# Side-chain chemistry at a minibinder interface with a DUF4177 protein

The site on the DUF4177 domain-containing protein from Roseovarius posed a mixed chemical problem. A binder had to cover nonpolar side chains on both helices and strands, satisfy exposed backbone groups and accommodate nearby charges. Mutations to an 86-residue helical minibinder were tried in rounds, each on the best design so far, called the parent sequence. Nothing was measured in a laboratory; structures and outcomes alike were computed.

Target sequence: MPLYEYKVLPAPTRGRKAPGVKTPEARFALGVEDLLNDMGRAGWEYLRTDILPSEERQGLTSTHTVYRSVAVFRREVVIPGTTQTTATDTAPDTAPLTPRSPDVIETD

Starting binder sequence: SRRAERERHIRRARDIILRLRAEGRSLREILQALADEFAGLPEVHRKLERFMREFAGVPDDIPGRDLLLGYVFQKLQALFSRIYAQ

The predicted pose of the binder on its target:
């Protein structure tokens, strides 16, 4: 059974502006795509969004329940000590000779 | 009370989203269920109609569709809080 590590982020609440994309909802969809692709490039698989209760301060003396939407990601942990050719300098895939990405790739 | 009503609406919206998602209902079906539930709150209903229009073209199989539902919920929670601010 593989080991997983998890990352939990606040679900996005803002979209991305782009030419020809004018509504907040369409901008939000672009922002979701960006998040998923950014996390995927770092090896994180999107699992689910949860809506979780959080006890938060309301003013100086009281608290109340606020529900927070969170994005849950996971990534497989590679167990150290496993001997494989891909883990040595004999692996063919050291550094890419050329990037495949188009000019529109955001920061790494 | 107004606070109790606000909390009831927020919990109801959360319950609808989570339950229908667990049943495998589509984004469109969930948004429609929310719109039907809150038809008596015009500002909320109008917001949901806007979501339905803007997300009408989203395929059911898009990865991260649930992030759109999380966004919808956060907007509804903020809206309920504003409507019932007292």
């Amino acid at each position: 059974m593989p080991l997983y590590e998890y990352k939990v982020l606040p679900a996005p609440t803002r979209g991305r502006k782009a030419p020809g994309v004018k509504t907040p909802e369409a901008r939000f969809a672009l922002g979701v795509e960006d998040l998923l692709n950014d996390m995927g490039r770092a090896g994180w698989e999107y699992l689910r969004t949860d809506i979780l209760p959080s006890e938060e301060r309301q003013g100086l003396t009281s608290t109340h329940t606020v529900y927070r939407s969170v994005a849950v990601f996971r990534r497989e942990v590679v167990i150290p000590g496993t001997t494989q050719t891909t883990a040595t300098d004999t692996a063919p895939d050291t550094a890419p000779l050329t990037p495949r990405s188009p000019d529109v790739i955001e920061t790494d | 009370s107004r606070r109790a009503e606000r909390e009831r609406h927020i919990r109801r919206a959360r319950d609808i989203i989570l339950r229908l998602r667990a049943e495998g209902r589509s984004l469109r079906e969930i948004l429609q269920a929310l719109a039907d539930e809150f038809a008596g709150l015009p500002e909320v209903h109008r917001k949901l109609e806007r979501f339905m229009r803007e997300f009408a073209g989203v395929p059911d199989d898009i990865p991260g569709r649930d992030l759109l539902l999380g966004y919808v919920f956060q907007k509804l929670q903020a809206l309920f809080s504003r409507i019932y601010a007292q």

In the starting model, binder helix 1 lay against target I51 and Y67, helix 3 met target E25, and helix 4 spanned the target's helical and strand surfaces. Residues below belong to the binder unless marked as the target's.

## Helix 4 and its flanking positions

In round 1, Q77V was predicted to be strongly deleterious. Q77, on helix 4, had rested against target Y67 and hydrogen-bonded to its backbone, whereas the mutant could not be placed reliably on the target. A valine side chain cannot form that bond, which may explain the loss.

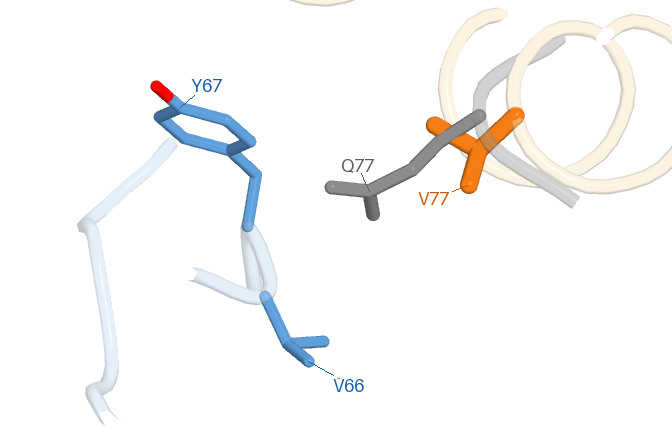
Q77V beside target V66 and Y67, with the old side chain in gray, the new in orange and target residues in blue. Each close-up shows one of several predicted models, with close polar atoms joined by dashes; the discussion ignores those that don't recur across predictions.

D15E/Y71F outperformed the starting design in silico in round 2 and became the parent sequence. Position 15 on helix 1 made no consistent contact in either form, and F71 on helix 4 lay against target T13 and F28 as the tyrosine had. Elsewhere, R21 gained a salt bridge to target D50, and P63 reached target Y46. Removing a hydroxyl may have suited the aromatic neighbor, but neither mutation was tested alone.

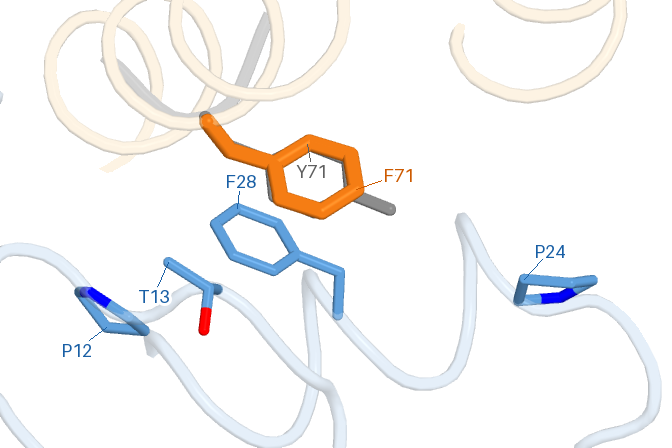
Y71F with target P12, T13, P24 and F28.

Round 3 introduced D66W/K75W/Q77T, which made the design much less likely to bind, by the model. On helix 4, D66 had grazed target Y46 and T49, and K75 target T13. No credible complex emerged for the mutant. Losing Q77 could have sufficed, given round 1, although the bulky tryptophans may also have interfered.

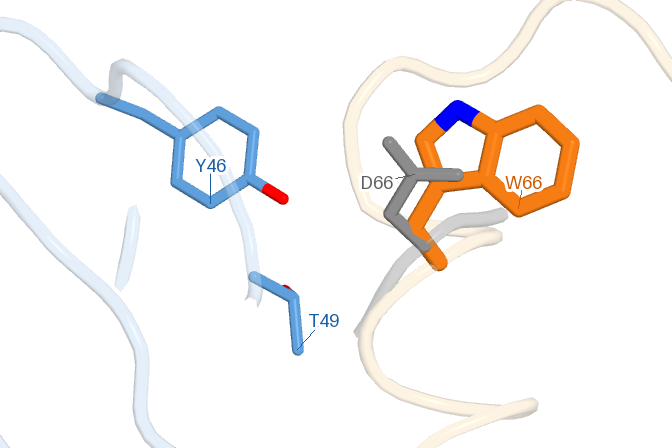
D66W near target Y46 and T49.

## The target helix and the adjoining nonpolar patch

E54A, in round 4, was computed to be unfavorable. The glutamate on helix 3 had only brushed target E25, while alanine packed against it. Removing an acid beside another acid might have seemed helpful, and these contacts did not explain the result.

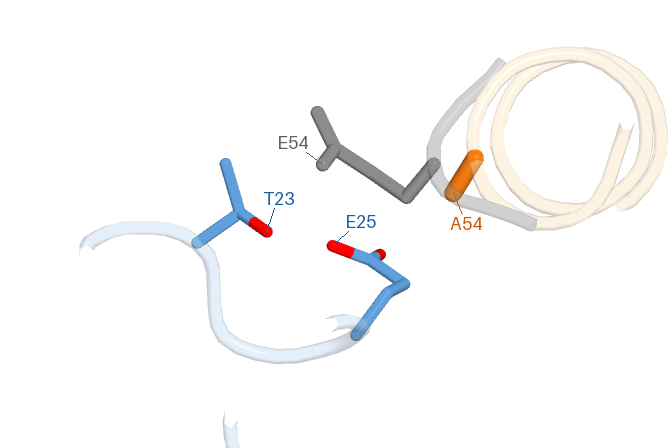
E54A beside target T23 and E25.

In round 5, G64R was predicted to be beneficial and was carried forward. Glycine, near the start of helix 4, had scarcely reached target V32; arginine formed a salt bridge with target E33, a plausible source of the gain. K47 also paired with target E25, R50 packed against that glutamate, and L68 met target A29. R21 lost both its bridge to target D50 and its proximity to the like charge of target R48.

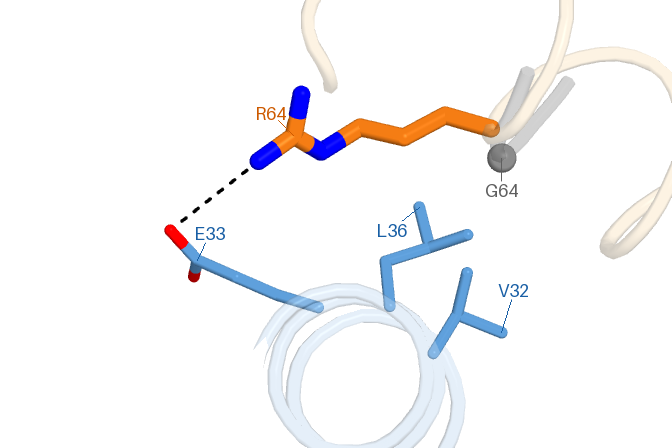
G64R with target V32, E33 and L36.

The I62W variant of round 6 was expected to be a weaker binder. Isoleucine on helix 4 had made marginal contact with target Y46, whereas tryptophan lay against target Y46 and L47. Added contact was therefore no guarantee of improvement, perhaps because the large ring fitted awkwardly here.

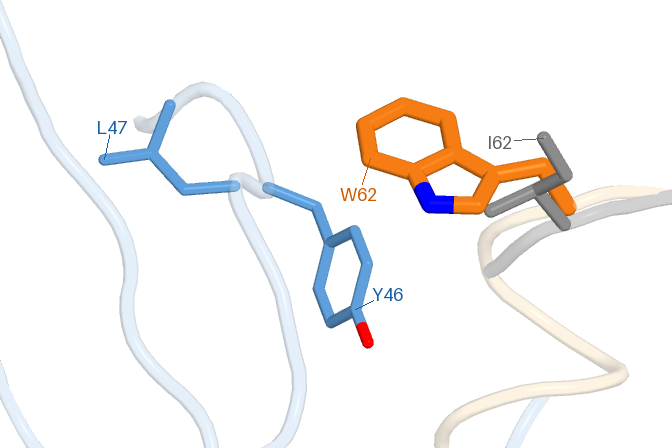
I62W beside target Y46 and L47.

F55N/L67R/L68W greatly underperformed in silico in round 7. F55 on helix 3 had contacted target E25; on helix 4, L67 had nestled among target V32, L36 and Y46, and L68 against target F28 and A29. The mutant had no dependable binding arrangement. Placing a charge in the nonpolar surroundings of position 67 was a likely cause, though inseparable from the other mutations.

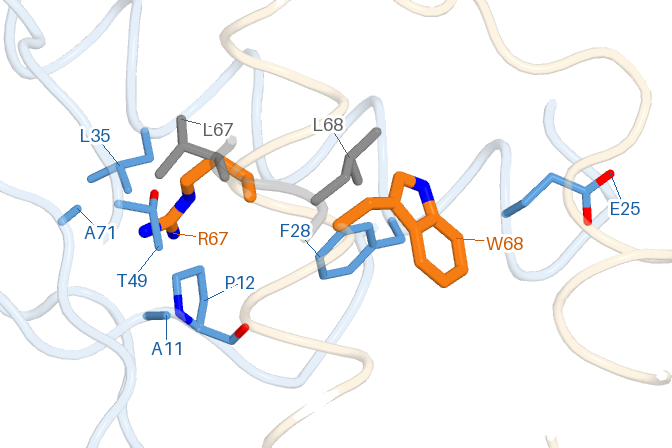
L67R/L68W amid target residues including F28, L35, T49 and A71.

Round 8 tested L68M, which was predicted to be neutral and was not retained. Packing shifted from target F28 and A29 to target A29 and V32, suggesting that a flexible nonpolar side chain of similar size could trade one contact for another.

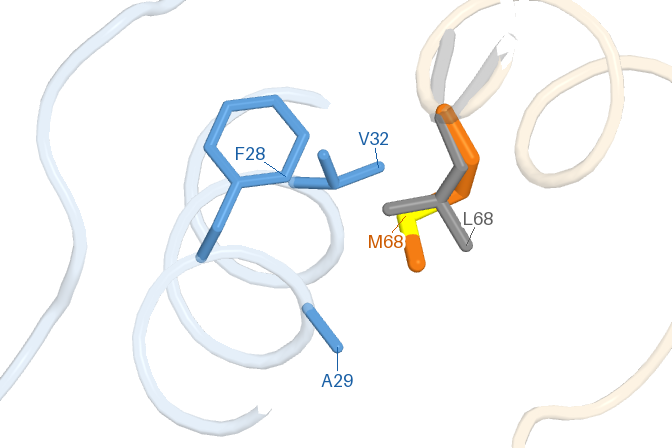
L68M with target F28, A29 and V32.

## The strand edge along helix 1

R14K/R21Q left the design less likely to bind, by the model, in round 9. K14 preserved packing against target I51 and Y67 but lacked the arginine's hydrogen bond to the target I51 backbone. Q21 lost the bond to the target T49 backbone and found no steady partner. R11 also left target Y67, while F55 gained target A29. Arginine's reach and multiple donors probably suited the exposed strand carbonyls.

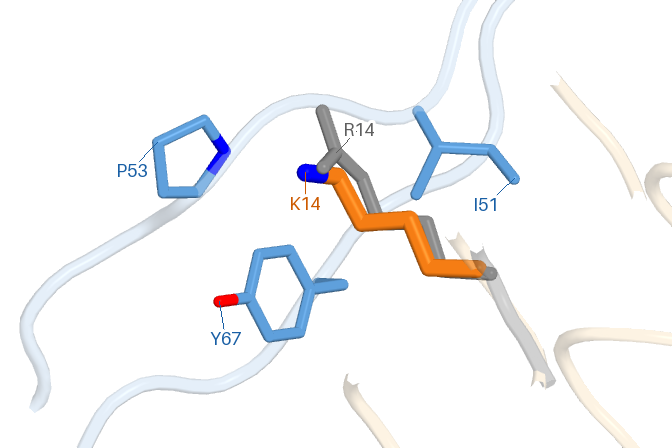
R14K near target I51, P53 and Y67.

In round 10, R14L/L67H/F73S was computed to be highly unfavorable. R14 and helix 4 residue F73 had both covered target I51 and Y67, while L67 occupied the patch around target V32. The prediction yielded no trustworthy complex. Removing a backbone bond, an aromatic ring and an aliphatic contact together left the individual costs unresolved.

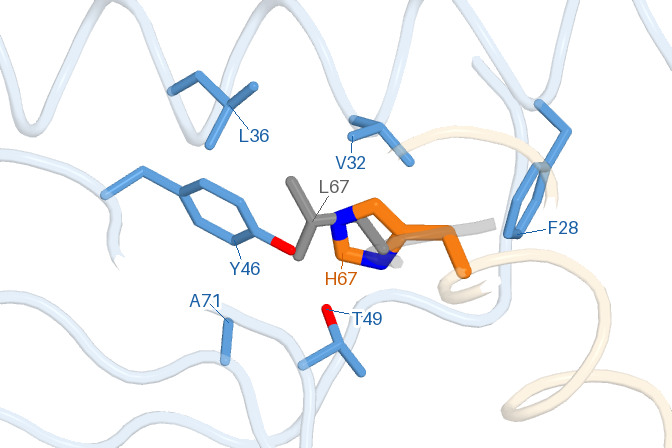
L67H among target F28, V32, L36, Y46, T49 and A71.

## Helix 3 and the acidic rim

E54A/V58L/Y84F, in round 11, was expected to give a stronger binder and became the parent sequence. E54 had by then been hydrogen-bonded to target T23 and packed against target T23 and E25; alanine instead met target E25 and A26. Loop position 58 still only skimmed target A29, and position 84 on helix 4 remained without a regular partner. F55 gained target A29 and L68 target V32, suggesting closer seating on the target helix. Because E54A alone had been unfavorable earlier, the benefit presumably depended on its companions or on the changed parent sequence.

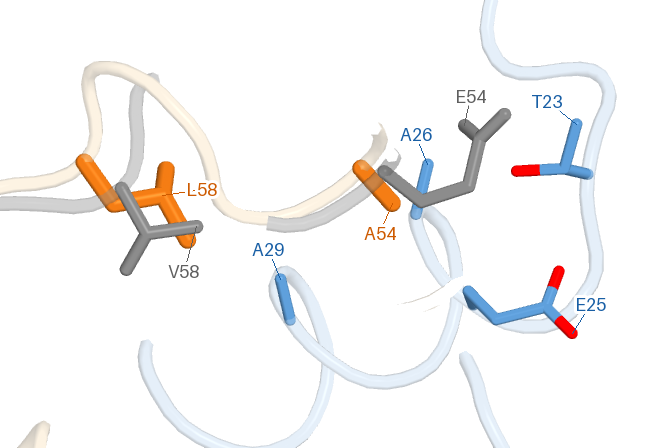
E54A/V58L with target T23, E25, A26 and A29.

Q32R/K47E/L68M performed on a par with the parent sequence in silico in round 12 and was set aside. Position 32 on helix 2 engaged no target residue consistently, E47 forfeited the salt bridge to target E25, and M68 exchanged target V32 for target F28. A54 and F55 lost target A26 and A29, respectively. The K47 bridge thus seemed dispensable, unless another mutation compensated.

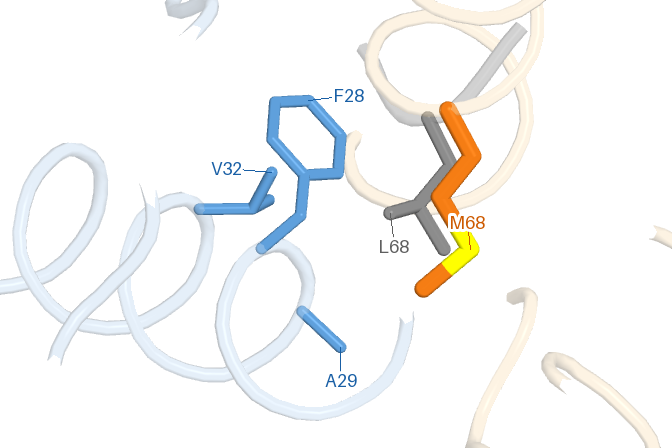
L68M beside target F28, A29 and V32.

Round 13 brought R11E/R50K/F51L, predicted to be deleterious. E11 on helix 1 kept its packing against target Y67 and added a hydrogen bond, and L51 contacted target E25 as phenylalanine had. K50, however, hardly reached that glutamate, with which arginine had both packed and paired. This was the clearest loss, although it was not isolated.

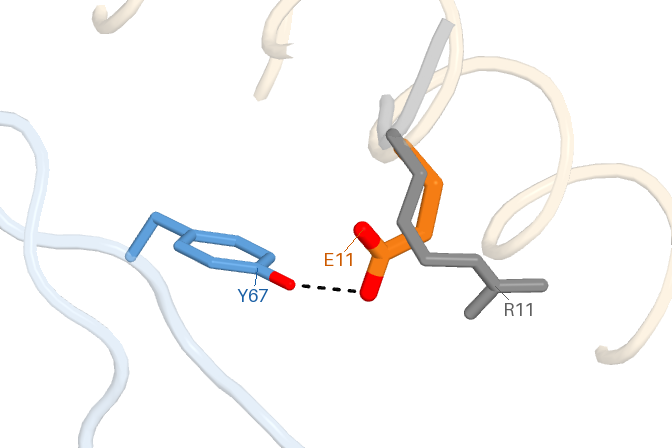
R11E next to target Y67.

## The contact faces of helices 3 and 4

In round 14, F71M/Q74R was computed to be neutral, and the parent sequence stood. Methionine retained the contacts with target P12 and F28. Arginine gave up the glutamine's hydrogen bonds to target S69 and the target Y67 backbone, settling against target T13. Neither the ring nor those bonds appeared essential in this combination, in which L58 also gained packing against target A29.

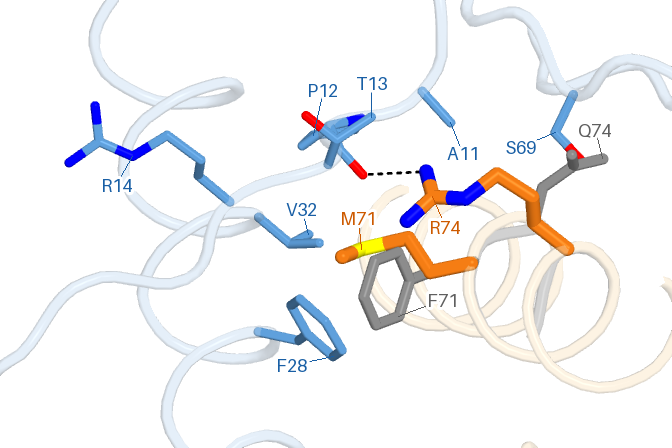
F71M/Q74R with target residues including P12, T13, F28 and S69.

R21Q/A54E/F71Y underperformed in silico in round 15. Q21 again lost the bond to the target T49 backbone. E54 recovered its bond to target T23 but left target A26, and Y71 kept target F28 but lost target P12. The result agreed with rounds 2, 9 and 11 without singling out one mutation.

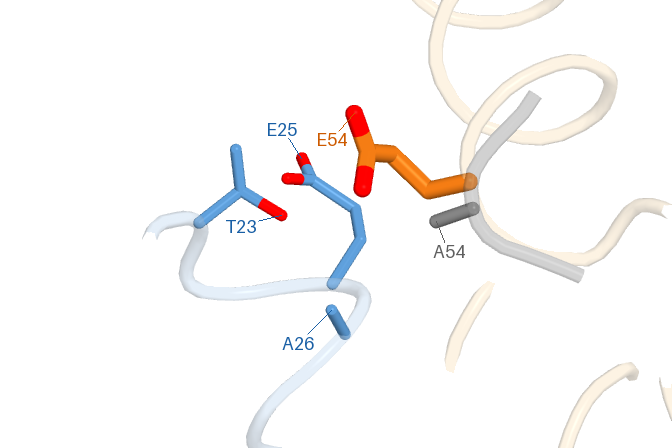
A54E near target T23, E25 and A26.

The round 16 variant, L67F/G70A/K75H, was expected to be a far weaker binder. F67 kept target V32 and L35 but exchanged target L36 and Y46 for target P12 and A71. A70 preserved the backbone hydrogen bond to target S69, while H75 lost the lysine's packing against target F28. Enlarging two side chains a helical turn apart may have disturbed the seating of helix 4.

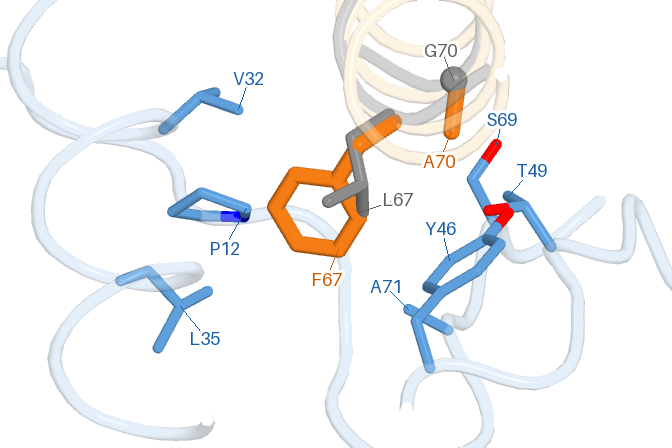
L67F/G70A among target residues including P12, V32, L35, Y46, S69 and A71.

M52Q, in round 17, left the design about as likely to bind, by the model, and was not adopted. Neither side chain at this helix 3 position made lasting contact with the target, consistent with the tolerance for added polarity.

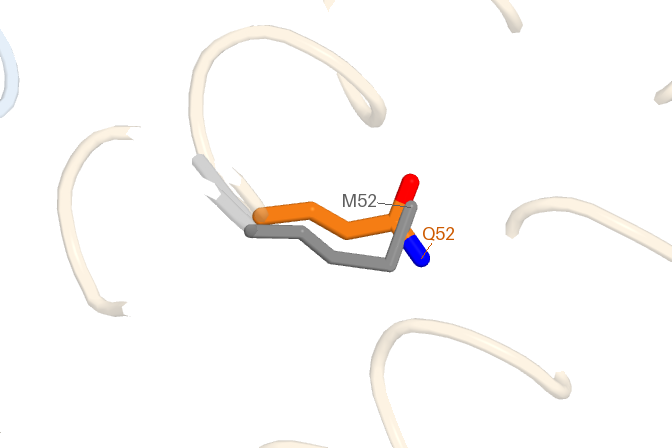
M52Q, with no target residue close enough to be drawn.

R50N/A54V/F55R was computed to be unfavorable in round 18. Valine maintained the contacts with target E25 and A26, but N50 lost the salt bridge to target E25, and R55 left target A29. K47 also lost its bridge and L68 its packing, although R64 added packing against target E33. As in round 13, replacing R50 may have contributed, here alongside a charge at a nonpolar position.

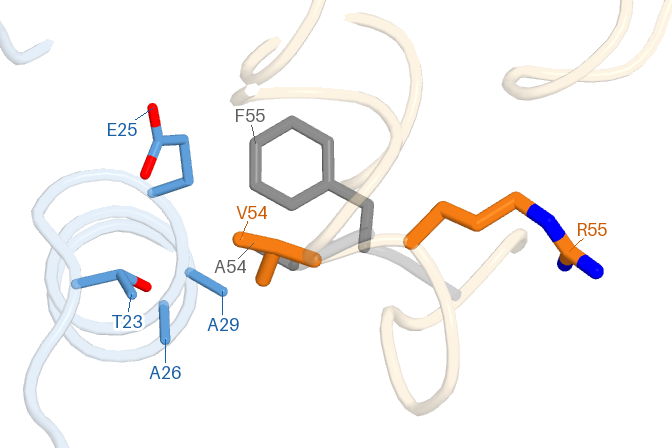
A54V/F55R with target T23, E25, A26 and A29.

In round 19, G70A was predicted to be neutral, and glycine was retained. Alanine lightly touched target A11, T49 and S69 without keeping the backbone bond to target S69. The methyl group alone was thus tolerated, implying that the large penalty of round 16 arose from L67F, K75H or the combination of mutations.

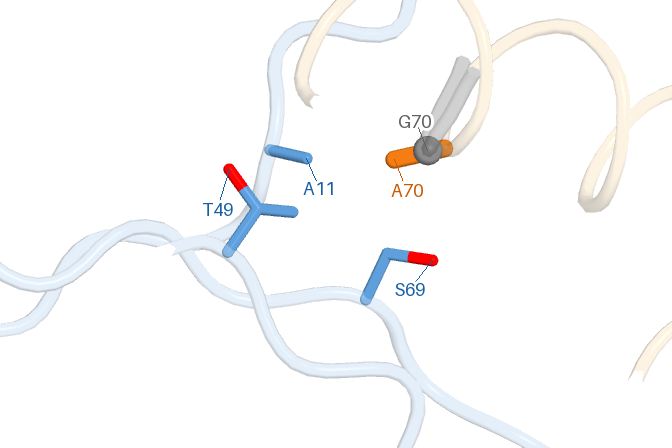
G70A beside target A11, T49 and S69.

## The interface as a whole

The best design arose in round 11 and carried D15E/E54A/V58L/G64R/Y71F/Y84F. It far outperformed the starting design in silico, and its interface was predicted with confidence.

Final binder sequence: SRRAERERHIRRAREIILRLRAEGRSLREILQALADEFAGLPEVHRKLERFMRAFAGLPDDIPRRDLLLGFVFQKLQALFSRIFAQ

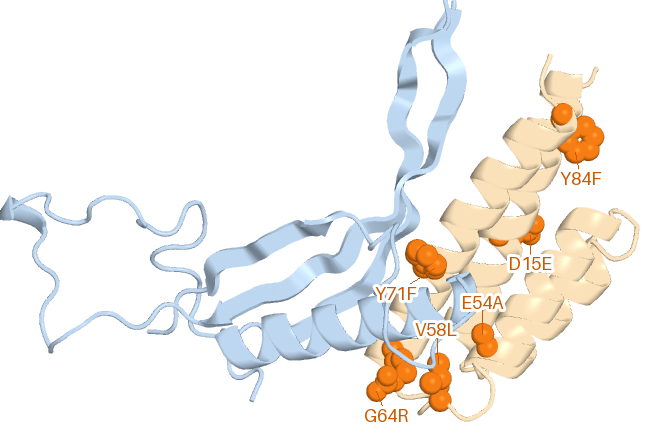
The final complex, with the target in pale blue, the binder in pale orange and side chains that differ from the start as orange spheres.

The predictions favored a nonpolar center on helix 4. Leucine suited position 67, against target V32, L35, L36 and Y46; every variant replacing it fared far worse, though each carried other mutations. Leucine or methionine served at position 68. Position 71 took phenylalanine against target P12 and F28, with methionine tolerated alongside Q74R, and position 70 accepted glycine or alanine.

Along the strands, the models favored side chains able to hydrogen-bond to the target backbone: Q77 most clearly, then R14 and R21, with F73 covering target I51 and Y67. Along the target helix, they favored arginines opposite the acids, R64 for target E33 and probably R50 for target E25, with nonpolar packing from F55. Alanine at position 54 was favored only in context.

The predictions argued against valine at position 77 and tryptophan at 62. With less certainty, because the mutations came in groups, they also argued against shortening arginines 14, 21 and 50, making position 55 polar, or placing a charged or aromatic side chain at position 67.